# Designing a minibinder against a YbjN domain-containing protein

A phenylalanine side chain stands out from a strand of our target, a YbjN domain-containing protein from Cytophagales, and both contacting helices of a 90-residue minibinder lean on it. Every structure and binding effect described here is a computational prediction, and none has been measured.

Target sequence: MEVKNLKSYFEKVATDLEGNYTDFSDDTIIITLPVGDGRFHSVKGIIDEKKHGHMVVFTASVCRLHEYPNIDYKKLLEHNYDYGYAKITITDEDYLEVMAAIKYDLCTPEEMKFMIEEISHVADVLEKEITGQDNF

Starting binder: DDDDDDDDEEKDDEFRERFKKIVDFLKGFFKKRFKKLKGDDGDGEDGEDIEKVRKIILKRLKRLVRNIFMLLGIRDDEEIIIEFIEEFLQ

Predicted structure:
């Protein structure tokens, strides 16, 4: 196994998902993809070398919690039951996000595509349900 | 002035250039969708159809830019998002 080039993986996955990638830093990229009905969502990809070893971590945003005080968190936990990689989570006290992670050495284009596609669609559905089934 | 501005401009230029790629993709994507988002029910006067679709595109762009700002930990106040979008739509 030669040196892994995750940039080429991101390029391939962005193309396969009919999206775009943007290289924000050496360890941070954003992929934007269509998620249906003229909407699209962005996914941040980072390489995390500190927590749990060497990981590739993908994140999609849903909303700020303080703006939606009536979120049904039990329902969100129930949604997590049905996903392969995705986990709905709260970060930094105020962000509702959907995340997925895999070890760097195990990250292939196919795993990356699955994770990005899953969390982006989950985040899109949750955002619609929470912020405005009628506000988009 | 140049010392502080040069450092901030280099960092700011790099960030803005990368973000511009996303906005340019969205502009192209929304331009195509602009024609498609014209629903059967929304086909009144041309001015009204354009205004409705423009509002939808703007709303969706604000949502996406805000989601990106949240991912990056950038201030995501609505006024900041609108100013950023207006700069890139020109």
């Amino acid at each position: 196994m030669e040196v892994k080039n995750l940039k080429s993986y991101f390029e391939k996955v962005a193309t396969d998902l009919e999206g775009n990638y943007t290289d924000f830093s050496d360890d941070t990229i954003i992929i934007t993809l269509p998620v249906g009905d003229g909407r699209f969502h962005s996914v941040k990809g980072i390489i995390d070398e500190k927590k749990h070893g060497h990981m590739v971590v993908f994140t999609a945003s849903v909303c700020r919690l303080h703006e939606y005080p009536n979120i049904d968190y039990k329902k969100l936990l129930e949604h997590n039951y049905d996903y392969g990689y995705a986990k709905i989570t709260i970060t930094d006290e105020d962000y509702l996000e959907v995340m997925a992670a895999i070890k760097y050495d195990l990250c292939t284009p196919e795993e990356m595509k699955f994770m990005i596609e899953e969390i982006s669609h989950v985040a899109d559905v949750l955002e619609k349900e929470i912020t405005g089934q009628d506000n988009f | 002035d140049d010392d502080d501005d040069d450092d901030d401009e280099e960092k700011d230029d790099e960030f803005r250039e990368r973000f511009k790629k996303i906005v340019d993709f969205l502009k192209g994507f929304f331009k195509k969708r602009f024609k498609k988002l014209k629903g059967d029910d929304g086909d009144g006067e041309d001015g009204e159809d354009i205004e409705k679709v423009r509002k939808i595109i703007l709303k969706r762009l604000k949502r996406l830019v805000r989601n990106i700002f949240m991912l990056l930990g950038i201030r995501d106040d609505e006024e900041i998002i609108i100013e950023f979008i207006e700069e890139f739509l020109q």

That phenylalanine is target F40, met by binder L26, F29 and F30 from helix 1 and L64 from helix 2. Helix 1 also covers target F24, while helix 2 reaches the acidic target pair D124 and E127. Each variant is compared with the parent sequence, meaning the best design so far. Substitutions always refer to the binder.

## Helix 2 and the surrounding strands

We begin with I22T, F25I, R63Y and L72F; relative to the parent sequence, predicted binding deteriorates. In helix 2, tyrosine at 63 hydrogen-bonds to target E127 but cannot form the arginine's salt bridges to D124 and E127. In helix 1, threonine at 22 loses target F24 and I30, and isoleucine at 25 only grazes the surface. Phenylalanine at 72 reaches additional target residues, T28 and K44, but the losses seem to outweigh this.

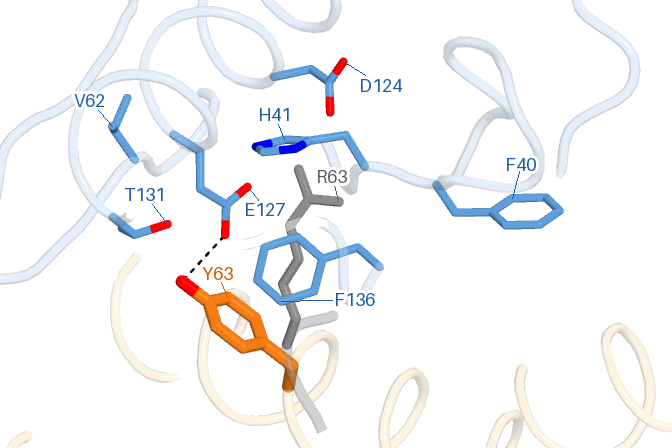
R63Y near target H41, D124, E127 and F136, with the old side chain gray, the new one orange and target residues blue. Only one of the repeated predictions is pictured each time, with dashes for its possible hydrogen bonds; the discussion ignores those that don't recur across predictions.

Judged against the parent sequence, the M70R variant's modelled hold is looser. Methionine rests on target S61, C63 and Y95. Arginine keeps these contacts and adds a hydrogen bond to the target's V62 backbone and a salt bridge to E127. Binder R63 loses target F136 and binder R66 loses its salt bridge to target E67, but the contacts do not clearly explain the decline.

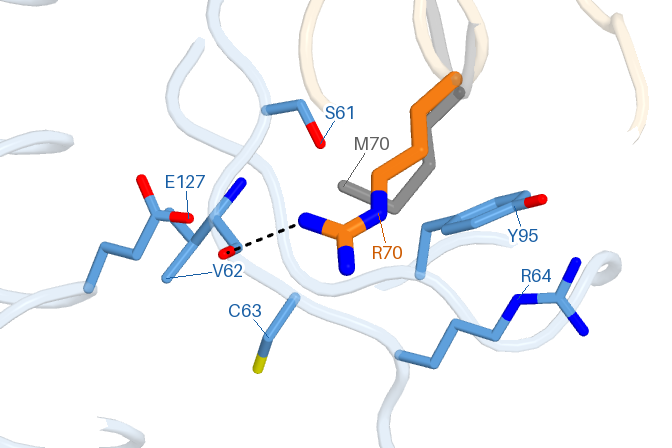
M70R among target S61, V62, C63, Y95 and E127.

The variant with R63I, R66Y, L71K and D76N looks, by prediction, like a much worse binder than the parent sequence. It has no reliable pose, so we reason from the old contacts. Binder L71 lies across target S42 to K44 and T59 to S61, and a lysine there would bring positive charge beside K44. The other substitutions remove the charges that pair with target D124, E127, E67 and R64. Any of these could contribute.

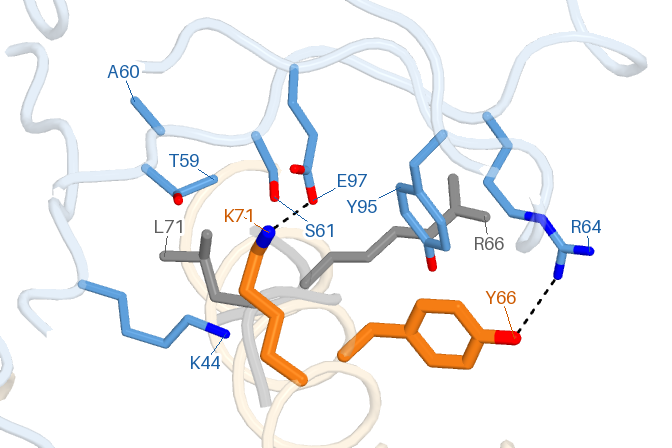
L71K and R66Y with target K44, T59, S61, R64 and Y95.

## The F40 patch and its borders

Now consider F29I, F30Y, K59F and D76E. Together they hurt predicted binding. Isoleucine at 29 still touches target F40, but tyrosine at 30 has no stable contact. Position 59 trades target N135 for Q133, and the longer glutamate at 76 fails to keep the salt bridge to target R64. Even conservative substitutions can cost contacts, although we cannot apportion the loss here.

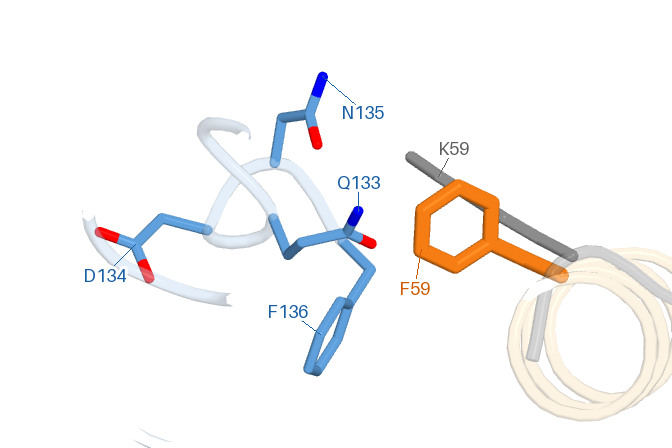
K59F beside target Q133, D134, N135 and F136.

With E17K, F29Y, R60A and I80E, computed binding stays about level with the parent sequence, which is retained. Positions 17 and 80 have no lasting target contact before or after. Tyrosine at 29 keeps target F40 and adds P34, while alanine at 60 gives up hydrogen bonds to the target's D37 and G38 backbone. These effects may cancel, or each may be small.

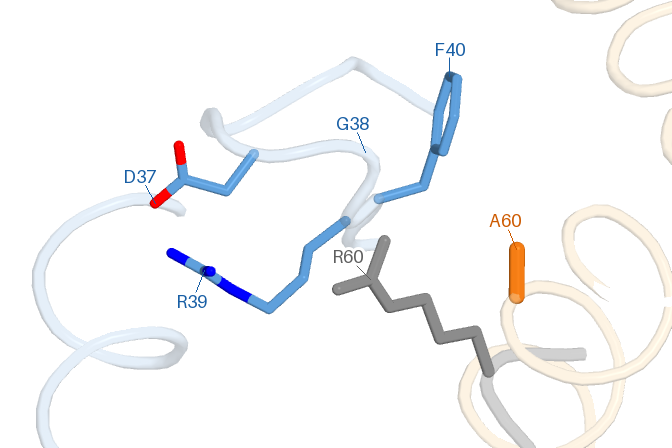
R60A beside target D37, G38, R39 and F40.

For K59L, R63Y, M70V and L72W, the predicted hold is far looser than that of the parent sequence. The binder cannot be placed with confidence. The salt bridges from position 63 are again removed, valine offers less reach toward target C63 and Y95, and tryptophan may be too large where leucine meets target F24 and I30. These explanations remain conjecture.

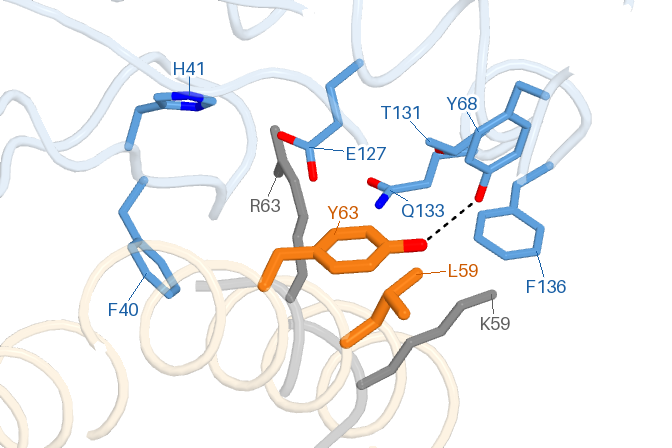
R63Y and K59L with target H41, E127, Q133 and F136.

R60A alone looks like neither a better nor a worse binder in the prediction, and the parent sequence stays. Arginine hydrogen-bonds to the target's D37 and G38 backbone and lies against R39, whereas alanine just brushes G38. We infer that these loop contacts add little, perhaps because water satisfies the backbone about as well.

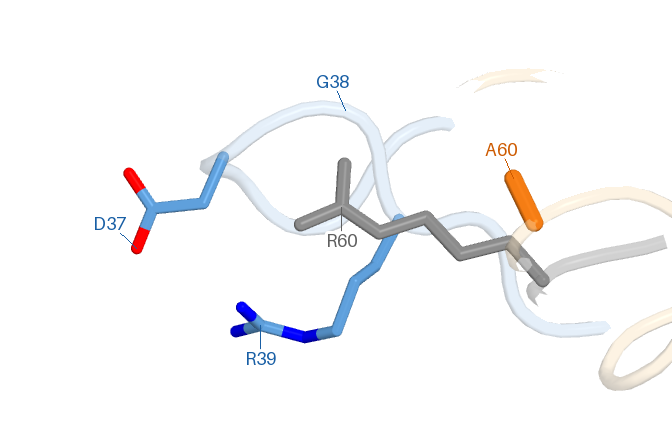
R60A next to target D37, G38 and R39.

Take R18Y, I22S, L26M and F29M, all in helix 1. They severely hurt predicted binding, and no dependable pose emerges. In the parent sequence, binder R18 hydrogen-bonds to the target's D23 and F24 backbone, I22 covers target F24 and I30, and L26 and F29 meet target F40. Disturbing both aromatic patches at once plausibly leaves this helix poorly anchored.

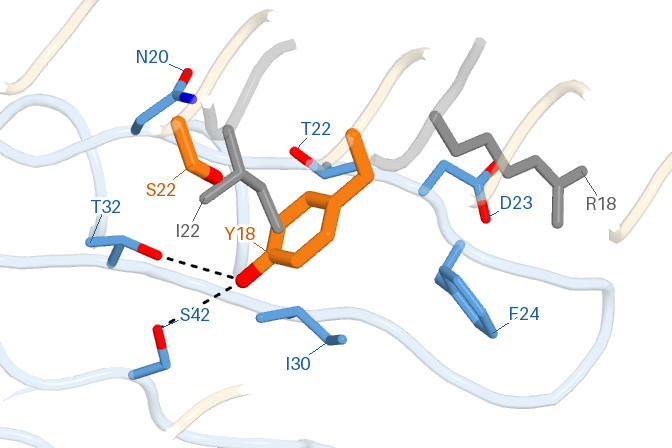
R18Y and I22S with target T22, D23, F24 and I30.

## Around H41, D124 and E127

With N67Y, modelled binding deteriorates relative to the parent sequence. Asparagine contacts target S61 and hydrogen-bonds to E127. Tyrosine keeps a bond to E127 but lies against target H41, and binder R63 loses its salt bridge to D124. The ring probably crowds this polar cluster.

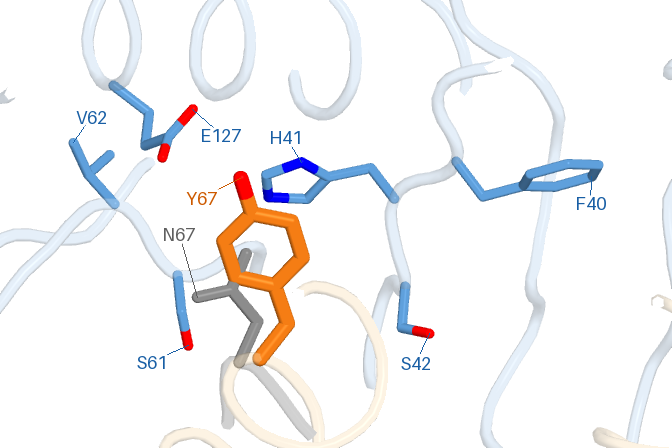
N67Y near target H41, S42, S61 and E127.

Judged against the parent sequence, the variant with F25L, R60L, R66P and L72H has a far looser predicted hold. Its pose is too uncertain to read. Proline at 66 is a natural suspect, since it lacks the backbone NH that helix 2 needs. Histidine at 72 also brings polarity to target F24 and I30, and leucine at 25 removes a ring that covers target G19, N20 and T32.

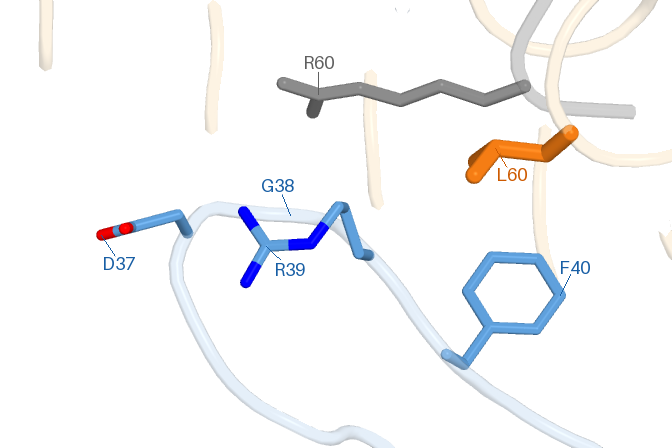
R60L by target D37, G38, R39 and F40, with the variant overlaid on the parent's pose.

The R63N variant is predicted to be a worse binder than the parent sequence. Asparagine still hydrogen-bonds to target E127, but both salt bridges and the packing against F136 disappear. This single substitution suggests that the acidic pair favors a long, positive side chain, despite the nearby positive charge of target R39.

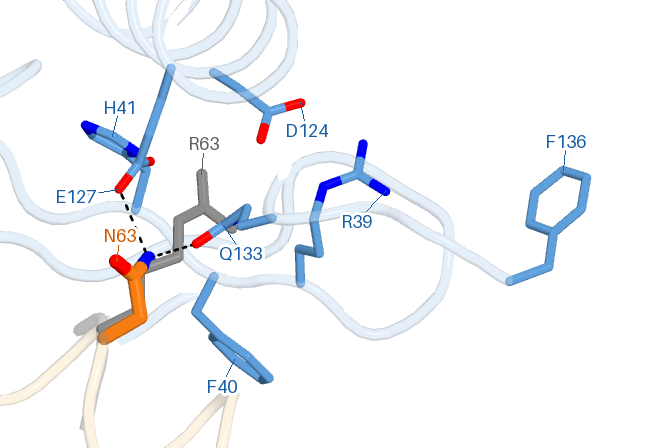
R63N with target R39, D124, E127 and F136.

Turn to L26W, F30L, N67Y and L71D. They do great harm to predicted binding, and the binder finds no convincing placement. Aspartate at 71 would put a short, charged group where leucine covers the target's strands, likely at a high cost in lost hydration. N67Y is already unfavorable alone, and the other substitutions reshape the contact with target F40.

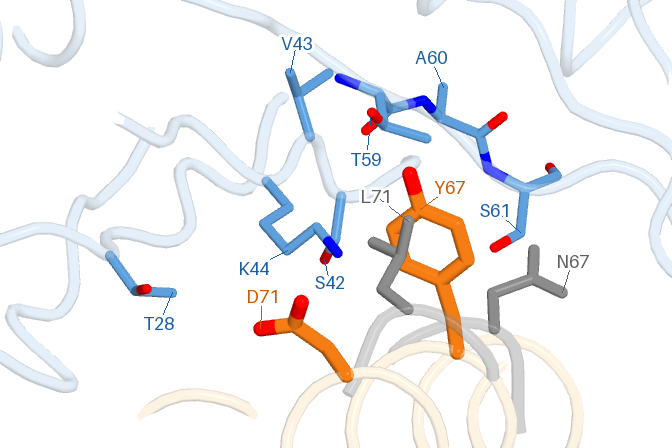
L71D and N67Y with target S42, K44, T59 and S61, the variant superimposed on the parent's pose.

With I22L, F29Y, N67Q and M70R, predicted binding improves, and this variant becomes the parent sequence. Glutamine, slightly longer than asparagine, hydrogen-bonds to target H41, E127 and the S42 backbone. Arginine at 70 bonds to target S61 and the V62 backbone and forms a salt bridge with E127. Leucine at 22 moves from target T22, F24 and I30 to N20 and T32, while tyrosine at 29 adds P34.

Elsewhere, binder R63 gains bonds to target H41 and the F40 backbone, and binder K21 bonds to the target's Y21 backbone. The richer polar network may account for the gain, but no substitution can take sole credit. Since M70R alone is unfavorable, its value may depend on its neighbors.

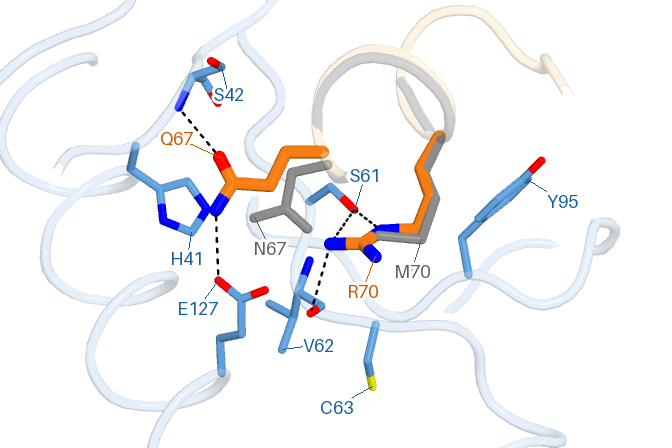
M70R and N67Q among target H41, S42, S61, V62, Y95 and E127.

Against this new parent sequence, the variant with R60E, R63M, L64F and D76E has a much looser computed hold. Methionine at 63 loses the bonds to target H41, D124 and E127. Glutamate at 60 only skims the target loop, phenylalanine at 64 loses H41, and glutamate at 76 again misses the salt bridge to target R64. The result fits a need for charge at 63, though all the substitutions may contribute.

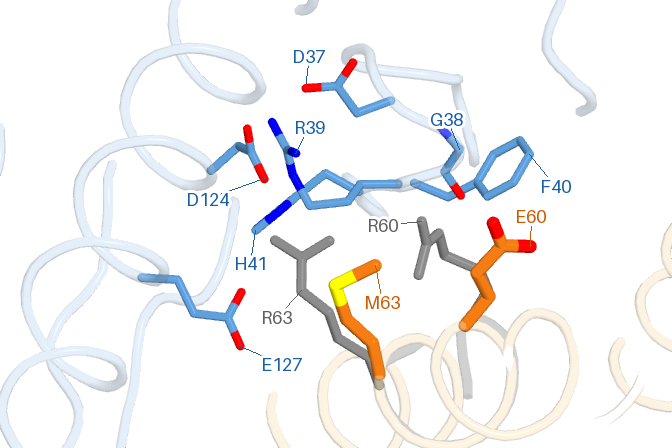
R63M and R60E with target G38, R39, H41, D124 and E127.

## Along helix 1

The Y29R variant looks like a worse binder than the parent sequence in the prediction. Tyrosine packs against target P34 and F40. Arginine keeps F40 but leaves P34, reaching instead to the target's E18 backbone. A flat ring probably suits this nonpolar patch better than a flexible, charged chain.

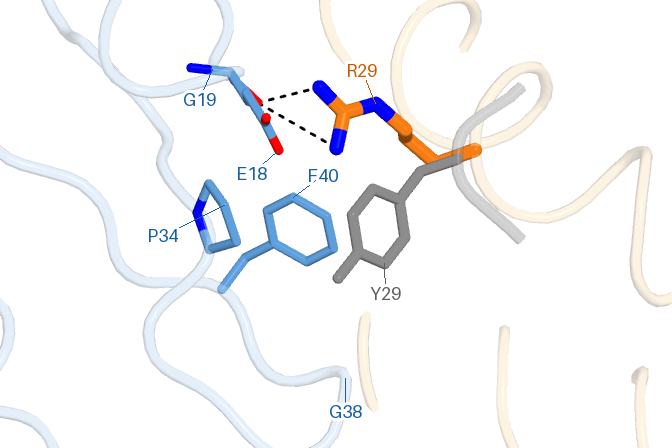
Y29R near target E18, P34 and F40.

Consider D12R. It helps predicted binding and is carried into the parent sequence. Neither residue makes steady contact with the target. Binder E14 gains packing on target F24, while binder F19 loses it and binder R66 and R70 lose their salt bridges. The contacts do not explain the gain, though reversing a charge in this very acidic stretch might affect the helix or longer-range electrostatics.

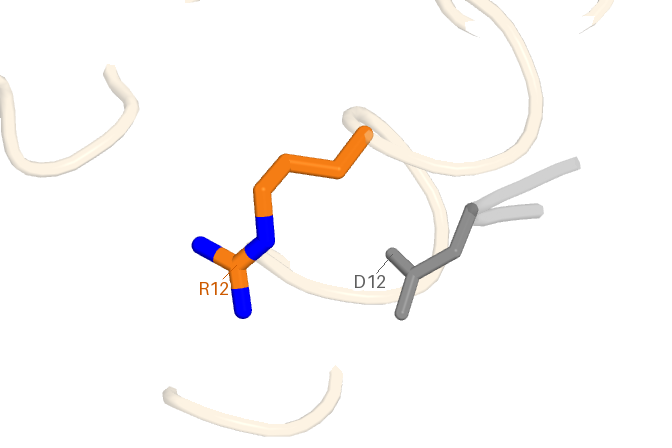
D12R, with the earlier binder overlaid on the variant's pose and no target residue near enough to draw.

With K21R, predicted binding deteriorates relative to the parent sequence. Lysine lies against target N20 and hydrogen-bonds to the Y21 backbone, whereas arginine hardly reaches either. The charge is unchanged, so the broader tip of arginine may simply fit this strand less well.

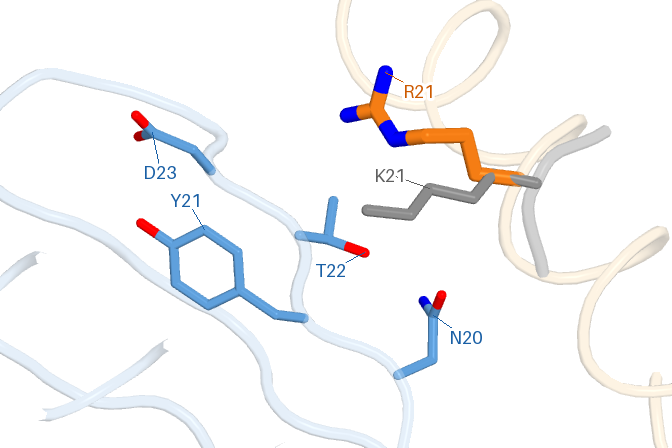
K21R beside target N20, Y21, T22 and D23.

## What this target wants

The best design carries D12R, I22L, F29Y, N67Q and M70R. It has a confidently modelled interface and is predicted to bind far better than the starting binder.

Final binder: DDDDDDDDEEKRDEFRERFKKLVDFLKGYFKKRFKKLKGDDGDGEDGEDIEKVRKIILKRLKRLVRQIFRLLGIRDDEEIIIEFIEEFLQ

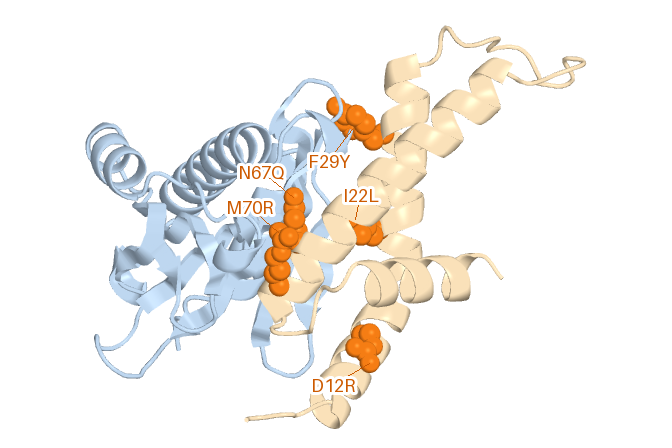
The final complex, with the target pale blue, the binder pale orange and the side chains that differ from the start shown as orange spheres.

The predictions favor a nonpolar surface over the target's strands. Binder L26, Y29, F30 and L64 surround target F40, with an aromatic ring preferred to arginine at 29. Binder F15, R18 and L72 cover target F24, while L22, F25, I68 and L71 fill in across the strands. Most of these positions are tested only in combination or not at all, so their individual importance is uncertain.

Beside that surface, the predictions favor polar side chains of suitable reach and shape: arginine at 63 for target D124 and E127, and lysine at 21 for the target's Y21 backbone. Glutamine at 67 and arginine at 70 are favored as part of a set that includes L22 and Y29. Aspartate at 76 keeps a salt bridge to target R64 that glutamate misses. Arginine at 12 helps without touching the target, and position 60 tolerates alanine in the starting design.

They disfavor a neutral residue at 63, tyrosine at 67 and M70R on its own. On the weaker evidence of combined substitutions, they also argue against a charge at 71, a proline within helix 2 and extensive changes to the contacts with target F24 and F40.